# Fitting a minibinder to an aldolase-domain protein, swap by swap

A helical phenylalanine, its ring within reach of several binder side chains, is the landmark of this site. It belongs to the target, a class II aldolase/adducin N-terminal domain-containing protein from unclassified Elusimicrobiota, which faces two helices of a 94-residue minibinder. All structures and changes in binding here come from computation, not measurement.

Target sequence: MFSDIIKYCKELYFQGTNNSHSGNVSYCKGNKIYITRHGARMGDLSFKDFIVVNLEDEKKDQNASVEVNVHREIYIANPDVKTIIHAHPPHAIALSLSFDKIIPIDVEGNHYLPEIPIVAEVEKLPEYLCKYKIVLVKGHGSFAAGKDFEEVYLYTSVCESASKILILNNSVKSGGSGC

Starting binder: SKRERILKNLKEMLEMYEEVRDWYRREYESGEMSEEEAEEAMEEAKAKFQSEAAEAAAELIEEGGLSEEAREELERLVSEYGFDVDEVLRMARQ

Computed backbone of the complex, before any changes:
Amino acid sequence: MFSDIIKYCKELYFQGTNNSHSGNVSYCKGNKIYITRHGARMGDLSFKDFIVVNLEDEKKDQNASVEVNVHREIYIANPDVKTIIHAHPPHAIALSLSFDKIIPIDVEGNHYLPEIPIVAEVEKLPEYLCKYKIVLVKGHGSFAAGKDFEEVYLYTSVCESASKILILNNSVKSGGSGC
Amino acid sequence: SKRERILKNLKEMLEMYEEVRDWYRREYESGEMSEEEAEEAMEEAKAKFQSEAAEAAAELIEEGGLSEEAREELERLVSEYGFDVDEVLRMARQ
Repeated sequence: MFSDIIKYCKELYFQGTNNSHSGNVSYCKGNKIYITRHGARMGDLSFKDFIVVNLEDEKKDQNASVEVNVHREIYIANPDVKTIIHAHPPHAIALSLSFDKIIPIDVEGNHYLPEIPIVAEVEKLPEYLCKYKIVLVKGHGSFAAGKDFEEVYLYTSVCESASKILILNNSVKSGGSGC
Repeated sequence: SKRERILKNLKEMLEMYEEVRDWYRREYESGEMSEEEAEEAMEEAKAKFQSEAAEAAAELIEEGGLSEEAREELERLVSEYGFDVDEVLRMARQ
């Protein structure tokens, strides 16, 4: 799990899905959550960038990501979830401002993510991540959750790619993208 | 049981320590990190996981004291991953 987190967070950074100061990642082992510290650089992580906090209380949350409680509530509600990516996929975020869900139109996006829900508030994430692998928070970003970081990375990457294809398809007109 | 859950949580945390230690070893072996950097980082990581092991031991003590069976399993787990059992128990009683 840990090696995959480092590898795939670096890939998300180079893809432009997270900038150097956006997003956070965590994993749950035993009764602990290992979450990126406030200010961690997603493209250059090591174990020193992870804060160890308790699953069932906030006593050790100092210097953890400001979103640590969002991750905690997802883990509590979904015991089978072992890792979470919060990312800022720009095309998915753009769609989230105008719609209440994303339905991919590309073959890969439709296969992996036939529906990507969009919620107005982070408080809805624990409920929605029981059913969906990735959820957008309107204007904010994505939360992907699962047992395997490679899968969670896949859903984050596919979510952004599908969103970009939707936007580009809608922009295509006779004679080019124009405008 | 609650004792079984605590020991299961401890085992899972020690498995994470092993993953972290192995990651630093690979960084050193590939030349991405100097031997000195990797040793320092692994020692810092080991200290963090030792604290977590001590917390698990403290939970076992709180759950009705450290029975012979629970002590044996705790000793087996922490020793398997290279931690000093006496130090873990000393920290747990603080």

Each trial makes swaps in the parent sequence, meaning the best binder so far, and is judged against it.

## Met33→Ile and Phe49→His

The binder's loop residue Met33 has no steady target contact, while Phe49, on helix 2, rests against target Tyr34 and Phe47. What happens with isoleucine and histidine in their places?

The modelled interaction gets much weaker, and no reliable pose emerges. Histidine may be too polar for this aromatic patch, though the loop swap could also contribute.

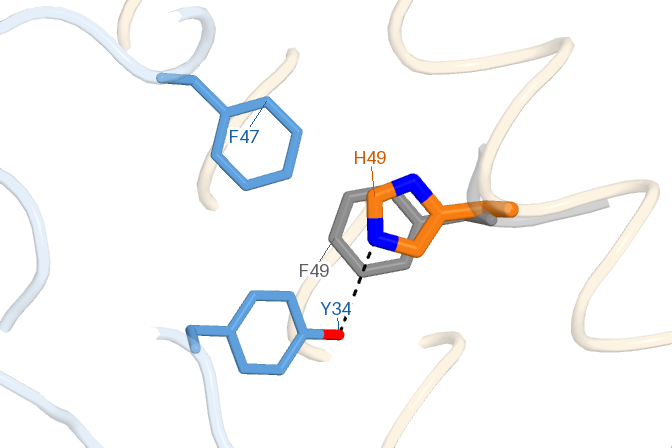
Phe49→His near target Tyr34 and Phe47, with the old side chain gray, the new one orange and target residues blue. Only one of the repeated predictions is pictured each time, with dashes for its possible hydrogen bonds; the text follows the consensus of the predictions, so the two can differ.

## Asn9→Gln and Ala45→Gln

On binder helix 1, Asn9 lies against the target's Gly30–Asn31 loop; on helix 2, Ala45 touches target Phe47. How does glutamine fare at both?

It underperforms badly in silico, leaving the binder's placement uncertain. Both swaps lengthen a side chain, so crowding is a plausible cause.

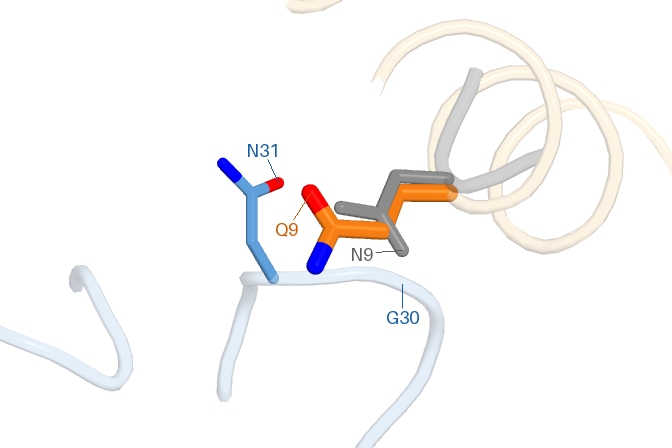
Asn9→Gln, overlaid on the parent's pose, beside target Gly30 and Asn31.

## Trp23→Met and Glu55→Gln

Trp23 on binder helix 1 spans target Phe2, Ser3, Ile6 and Ser46, and Glu55 on helix 2 forms salt bridges with target Lys32 and Lys60. What do methionine and glutamine do here?

They are predicted to weaken binding greatly, with no dependable complex to inspect. Losing a broad ring, a complementary charge, or both could account for that.

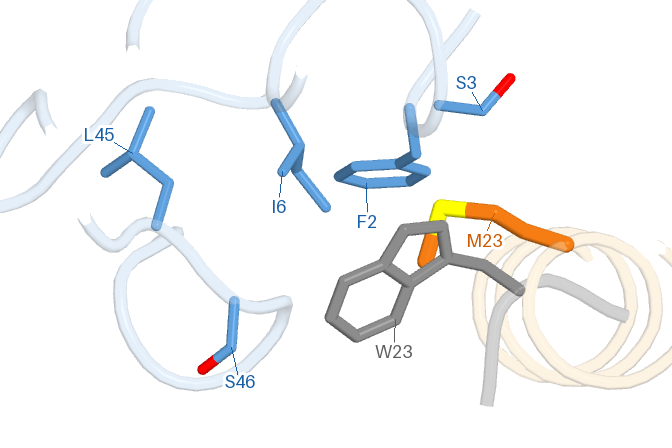
Trp23→Met among target Phe2, Ser3, Ile6 and Ser46.

## Asn9→Tyr, Trp23→Leu and Glu52→Trp

Binder Asn9 meets the target loop and Trp23 the Phe2 patch. Glu52, on helix 2, touches target Lys32, Tyr34 and Val52 and hydrogen-bonds to that tyrosine. What if positions 9 and 52 gain rings while 23 becomes leucine?

This variant falls far below the parent sequence in silico and finds no clear pose. Leucine probably covers less surface, and the new rings may not fit.

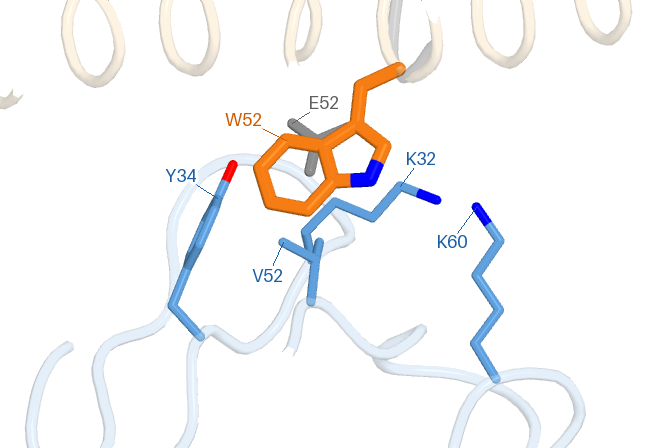
Glu52→Trp, overlaid on the parent's pose, near target Lys32, Tyr34, Val52 and Lys60.

## Asn9→Leu and Ala45→Phe

Suppose binder Asn9, against target Gly30 and Asn31, and Ala45, against target Phe47, become leucine and phenylalanine. Which way does the prediction move?

It moves toward much weaker binding, without a trustworthy pose. Alanine may sit so near the target's ring that even a hydrophobic replacement lacks room.

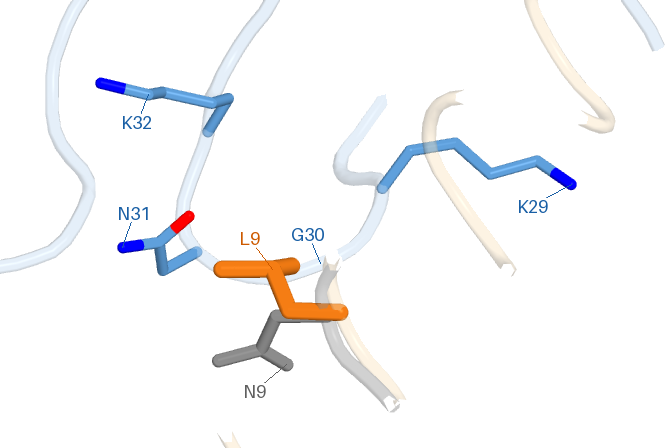
Asn9→Leu, overlaid on the parent's pose, along target Lys29 to Lys32.

## Val20→Met, Ala45→Leu and Glu59→Lys

Val20 on binder helix 1 contacts target Phe2 and Phe47. On helix 2, Ala45 shares Phe47 and Glu59 only grazes target Asn31. What comes of methionine, leucine and lysine, respectively?

The modelled interaction weakens sharply, and the docking becomes uncertain. Two larger side chains around one target ring could hold the helices away, although the charge reversal is not ruled out.

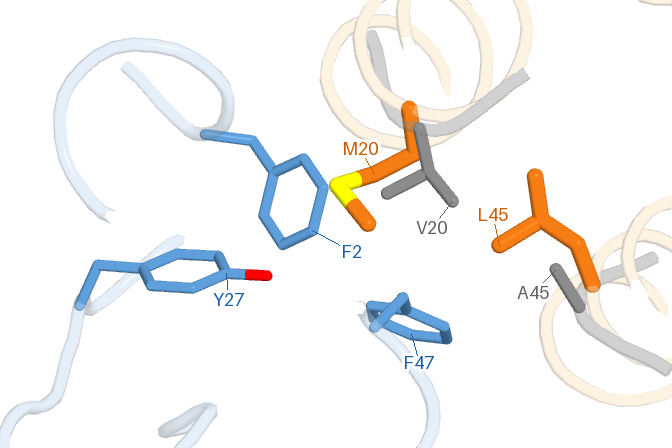
Val20→Met and Ala45→Leu, overlaid on the parent's pose, with target Phe2, Tyr27 and Phe47.

## Glu12→Val and Arg26→Asp

Along binder helix 1, Glu12 hydrogen-bonds to the backbone of target Gly30, and Arg26 to target Ser3. How do valine and aspartate compare?

They underperform by a wide margin in silico, yielding no convincing arrangement. Valine's side chain cannot hydrogen-bond and aspartate lacks arginine's reach, so both links are probably lost.

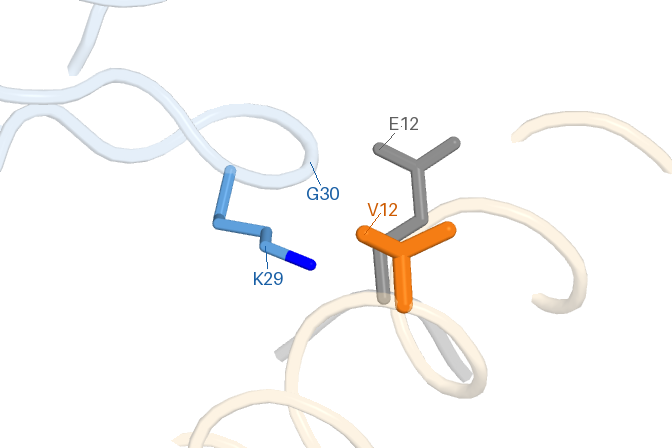
Glu12→Val, overlaid on the parent's pose, beside target Lys29 and Gly30.

## Arg26→Lys, Phe49→Leu and Glu52→Thr

Binder Arg26 bonds to target Ser3, while binder Phe49 and Glu52 both contact target Tyr34. What follows when they shrink to lysine, leucine and threonine?

Predicted binding drops steeply, and no pose is credible. Trimming two neighbours of the tyrosine may leave it poorly covered, but no swap can be singled out.

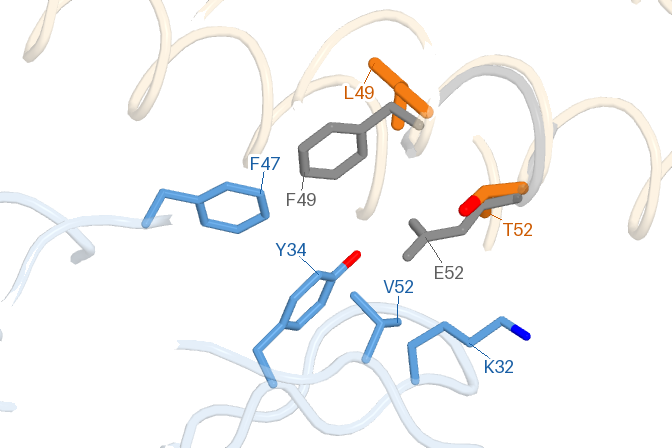
Glu52→Thr and Phe49→Leu, overlaid on the parent's pose, with target Lys32, Tyr34, Phe47 and Val52.

## Met13→Asn and Glu73→Arg

Met13 on binder helix 1 leans on target Lys32, and Glu73 on helix 3 makes no lasting target contact. What is the effect of asparagine at 13 and arginine at 73?

The pair is predicted to strengthen binding, and both swaps enter the parent sequence. Asn13 hydrogen-bonds to target Asn31, Arg73 has no steady partner, and binder Lys48 loses touch with target Phe47. A short amide plausibly suits the polar loop, though an indirect effect of Arg73 remains possible.

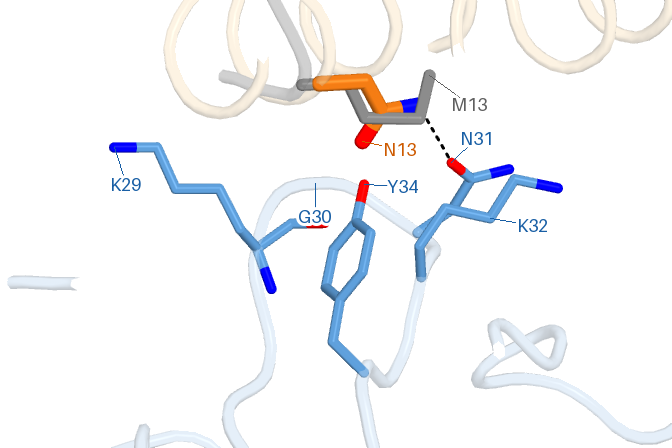
Met13→Asn near target Asn31, Lys32 and Tyr34.

## Glu12→Gln, Glu19→Val and Trp23→Tyr

On binder helix 1, Glu12 touches target Lys29 and Gly30, and Trp23 covers the Phe2 patch. Between them, Glu19 bonds to the backbone of target Met1 and Phe2 and pairs with Lys29. Where do glutamine at 12, valine at 19 and tyrosine at 23 leave the design?

It lands far behind in silico, with its position unresolved. Removing two acids near a lysine may be costly, as may the smaller ring.

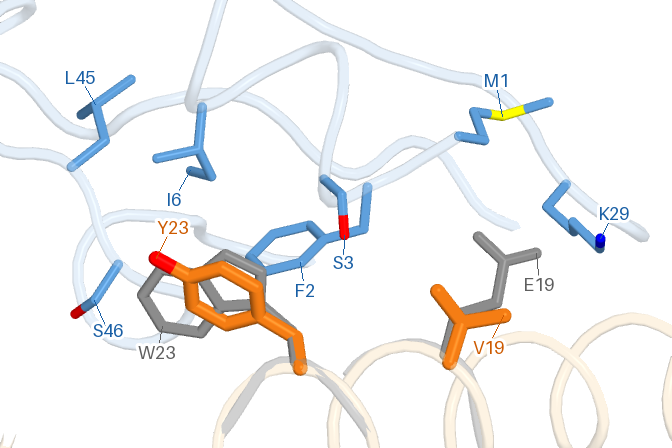
Trp23→Tyr and Glu19→Val, overlaid on the parent's pose, near target Met1, Phe2, Ile6 and Lys29.

## Asn13→Asp and Arg26→Gln

Binder Asn13 and Arg26 hydrogen-bond to target Asn31 and Ser3, respectively. What if the first becomes charged aspartate and the second neutral glutamine?

The modelled interaction gets weaker. Asp13 trades its hydrogen bond for a salt bridge with target Lys32, and Gln26 holds no steady contact. Binder Glu52 gains bridges to target Lys32 and Lys60, while Glu19 loses its own to Lys29. The new charge pairs apparently fail to repay the lost contacts.

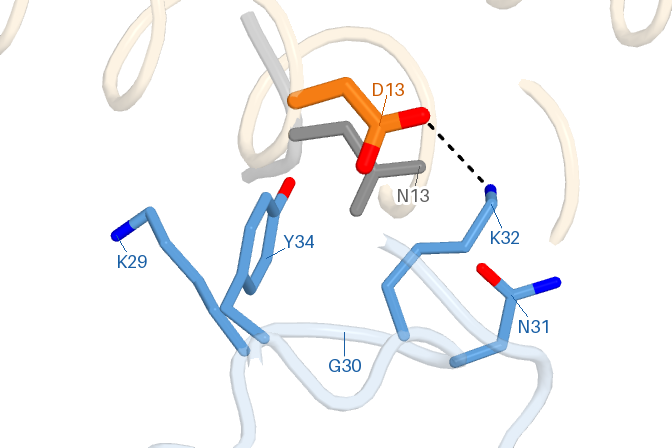
Asn13→Asp beside target Asn31 and Lys32.

## Asn13→Lys and Val20→Leu

With binder Asn13 bonded to target Asn31, and Val20 against target Phe2 and Phe47, how are lysine and leucine received?

They are predicted to weaken binding severely, and no pose can be trusted. Lysine may be repelled by target Lys32, and leucine may crowd the rings.

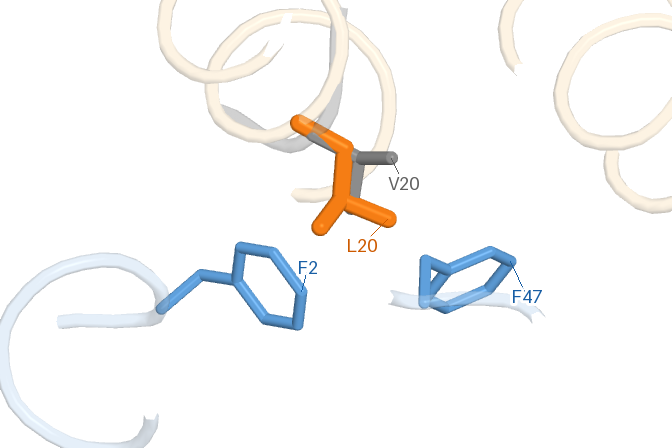
Val20→Leu, overlaid on the parent's pose, with target Phe2 and Phe47.

## Asn13→Asp and Val20→Ile

Take the same binder positions, one facing target Asn31 and the other the two phenylalanines. What about aspartate and isoleucine?

This combination greatly underperforms in silico. Asp13 again pairs with target Lys32, and Ile20 keeps both ring contacts, but binder Glu19 loses its bonds to target Lys29 and the Phe2 backbone. The setback exceeds that of the earlier Asp13 variant, hinting that one extra carbon at 20 nudges the helix, though the two also differ at 26.

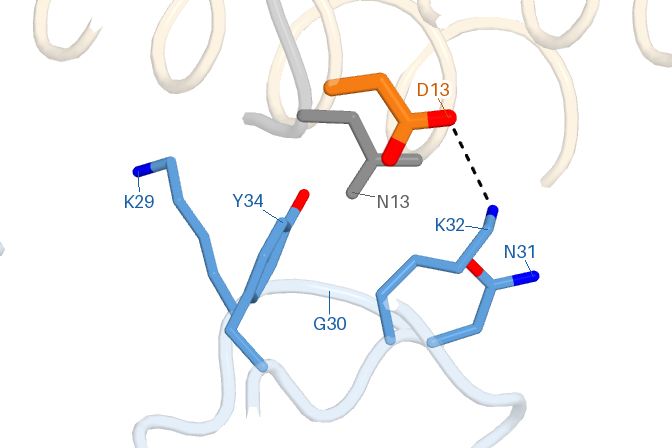
Asn13→Asp with target Lys29, Asn31, Lys32 and Tyr34.

## Ala41→His, Glu44→Phe and Glu52→Ile

On binder helix 2, Ala41 and Glu44 lack steady target contacts, while Glu52 touches target Lys32 and bonds to Tyr34. What changes with histidine, phenylalanine and isoleucine?

The modelled interaction gets stronger, and all three join the parent sequence. His41 reaches target Lys48, Phe44 lies against target Phe47 and Lys48, and Ile52 stays on Lys32. Binder Asn13 now bonds to target Tyr34, while binder Tyr24 shifts from target Ser46 and Phe47 to Phe2. The added rings likely widen the interface, but the credit belongs to the set.

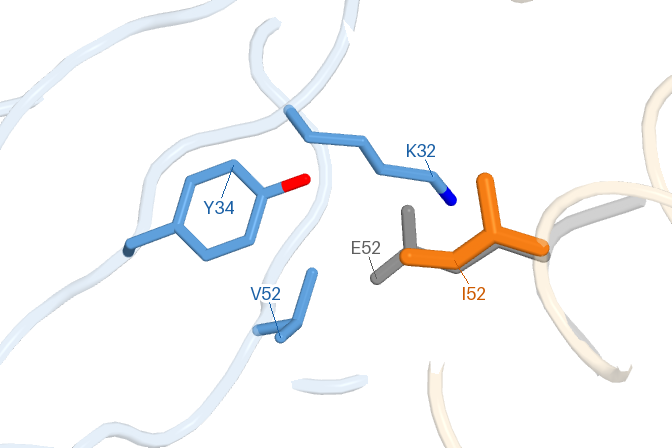
Glu52→Ile near target Lys32, Tyr34 and Val52.

## Met16→Arg, Val20→Met and Phe44→Trp

Met16 on binder helix 1 nestles among target Phe2, Tyr27, Lys29 and Tyr34. Binder Val20 meets target Phe2 and Phe47, and Phe44 meets target Phe47 and Lys48. How do arginine, methionine and tryptophan perform?

Expected binding is far weaker, with no well-defined complex. All three add bulk, and arginine brings positive charge near Lys29; either change could disrupt the fit.

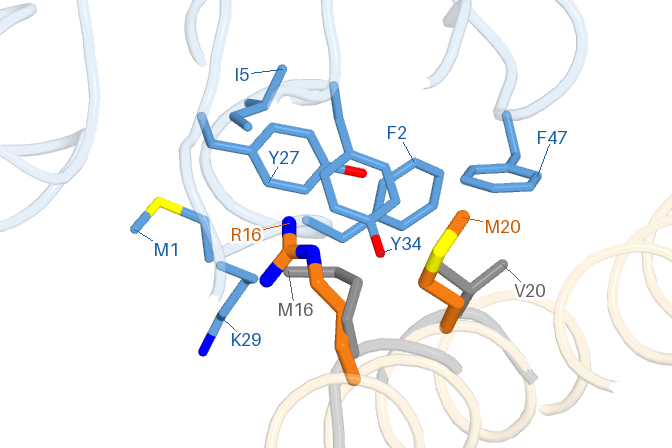
Met16→Arg and Val20→Met, overlaid on the parent's pose, among target Phe2, Tyr27, Lys29, Tyr34 and Phe47.

## Met16→Val and Phe44→Tyr

Binder Met16 still contacts target Phe2, Tyr27, Lys29 and Tyr34, and Phe44 still covers target Phe47 and Lys48. What results from valine and tyrosine?

The variant outperforms the parent sequence in silico, and both swaps are kept. Val16 retains every partner except Phe2, and Tyr44 keeps both of its own. Compact valine may fit more neatly, or tyrosine may suit a partly exposed edge, but the contacts do not explain the gain.

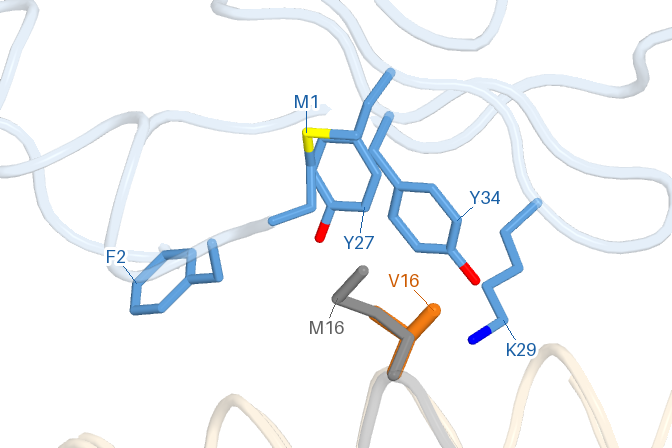
Met16→Val among target Phe2, Tyr27, Lys29 and Tyr34.

## What this target wants from a binder

The best design carries Met13→Asn, Met16→Val, Ala41→His, Glu44→Tyr, Glu52→Ile and Glu73→Arg. It far outperforms the start in silico, and its interface is predicted with confidence.

Final binder: SKRERILKNLKENLEVYEEVRDWYRREYESGEMSEEEAEEHMEYAKAKFQSIAAEAAAELIEEGGLSEEARERLERLVSEYGFDVDEVLRMARQ

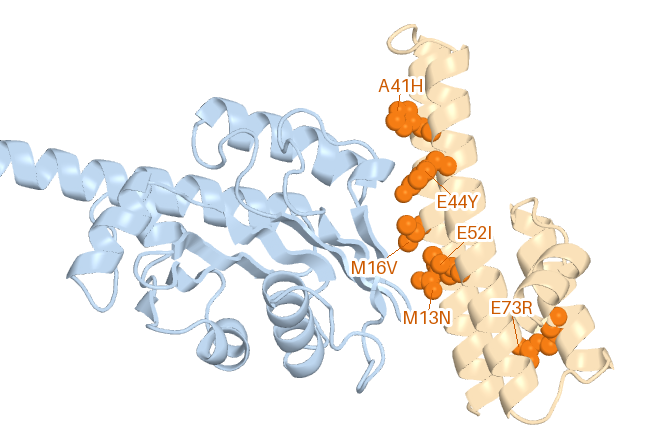
The final complex, with the target pale blue, the binder pale orange and side chains that differ from the start as orange spheres.

Because the swaps come in groups, preferences at single positions are inferences. The predictions favor compact hydrophobic side chains at binder positions 16, 20 and 45, facing the target's Phe2, Tyr27, Tyr34 and Phe47. Around them belong the binder's rings: Trp23, Tyr24, Phe49 and a tyrosine or phenylalanine at 44, with His41 beside target Lys48 and Ile52 against target Lys32.

At the rim, they favor neutral asparagines at binder positions 9 and 13, Arg26, and glutamates at 12 and 19 to hydrogen-bond with the target backbone. Binder Glu15, Glu40 and Glu55 pair with target Lys29, Lys48 and Lys32, respectively. The predictions discourage enlarging positions 9, 20 or 45, placing a charge at 13 or 16, replacing Trp23 or Phe49, and removing the acids at 12, 19 or 55.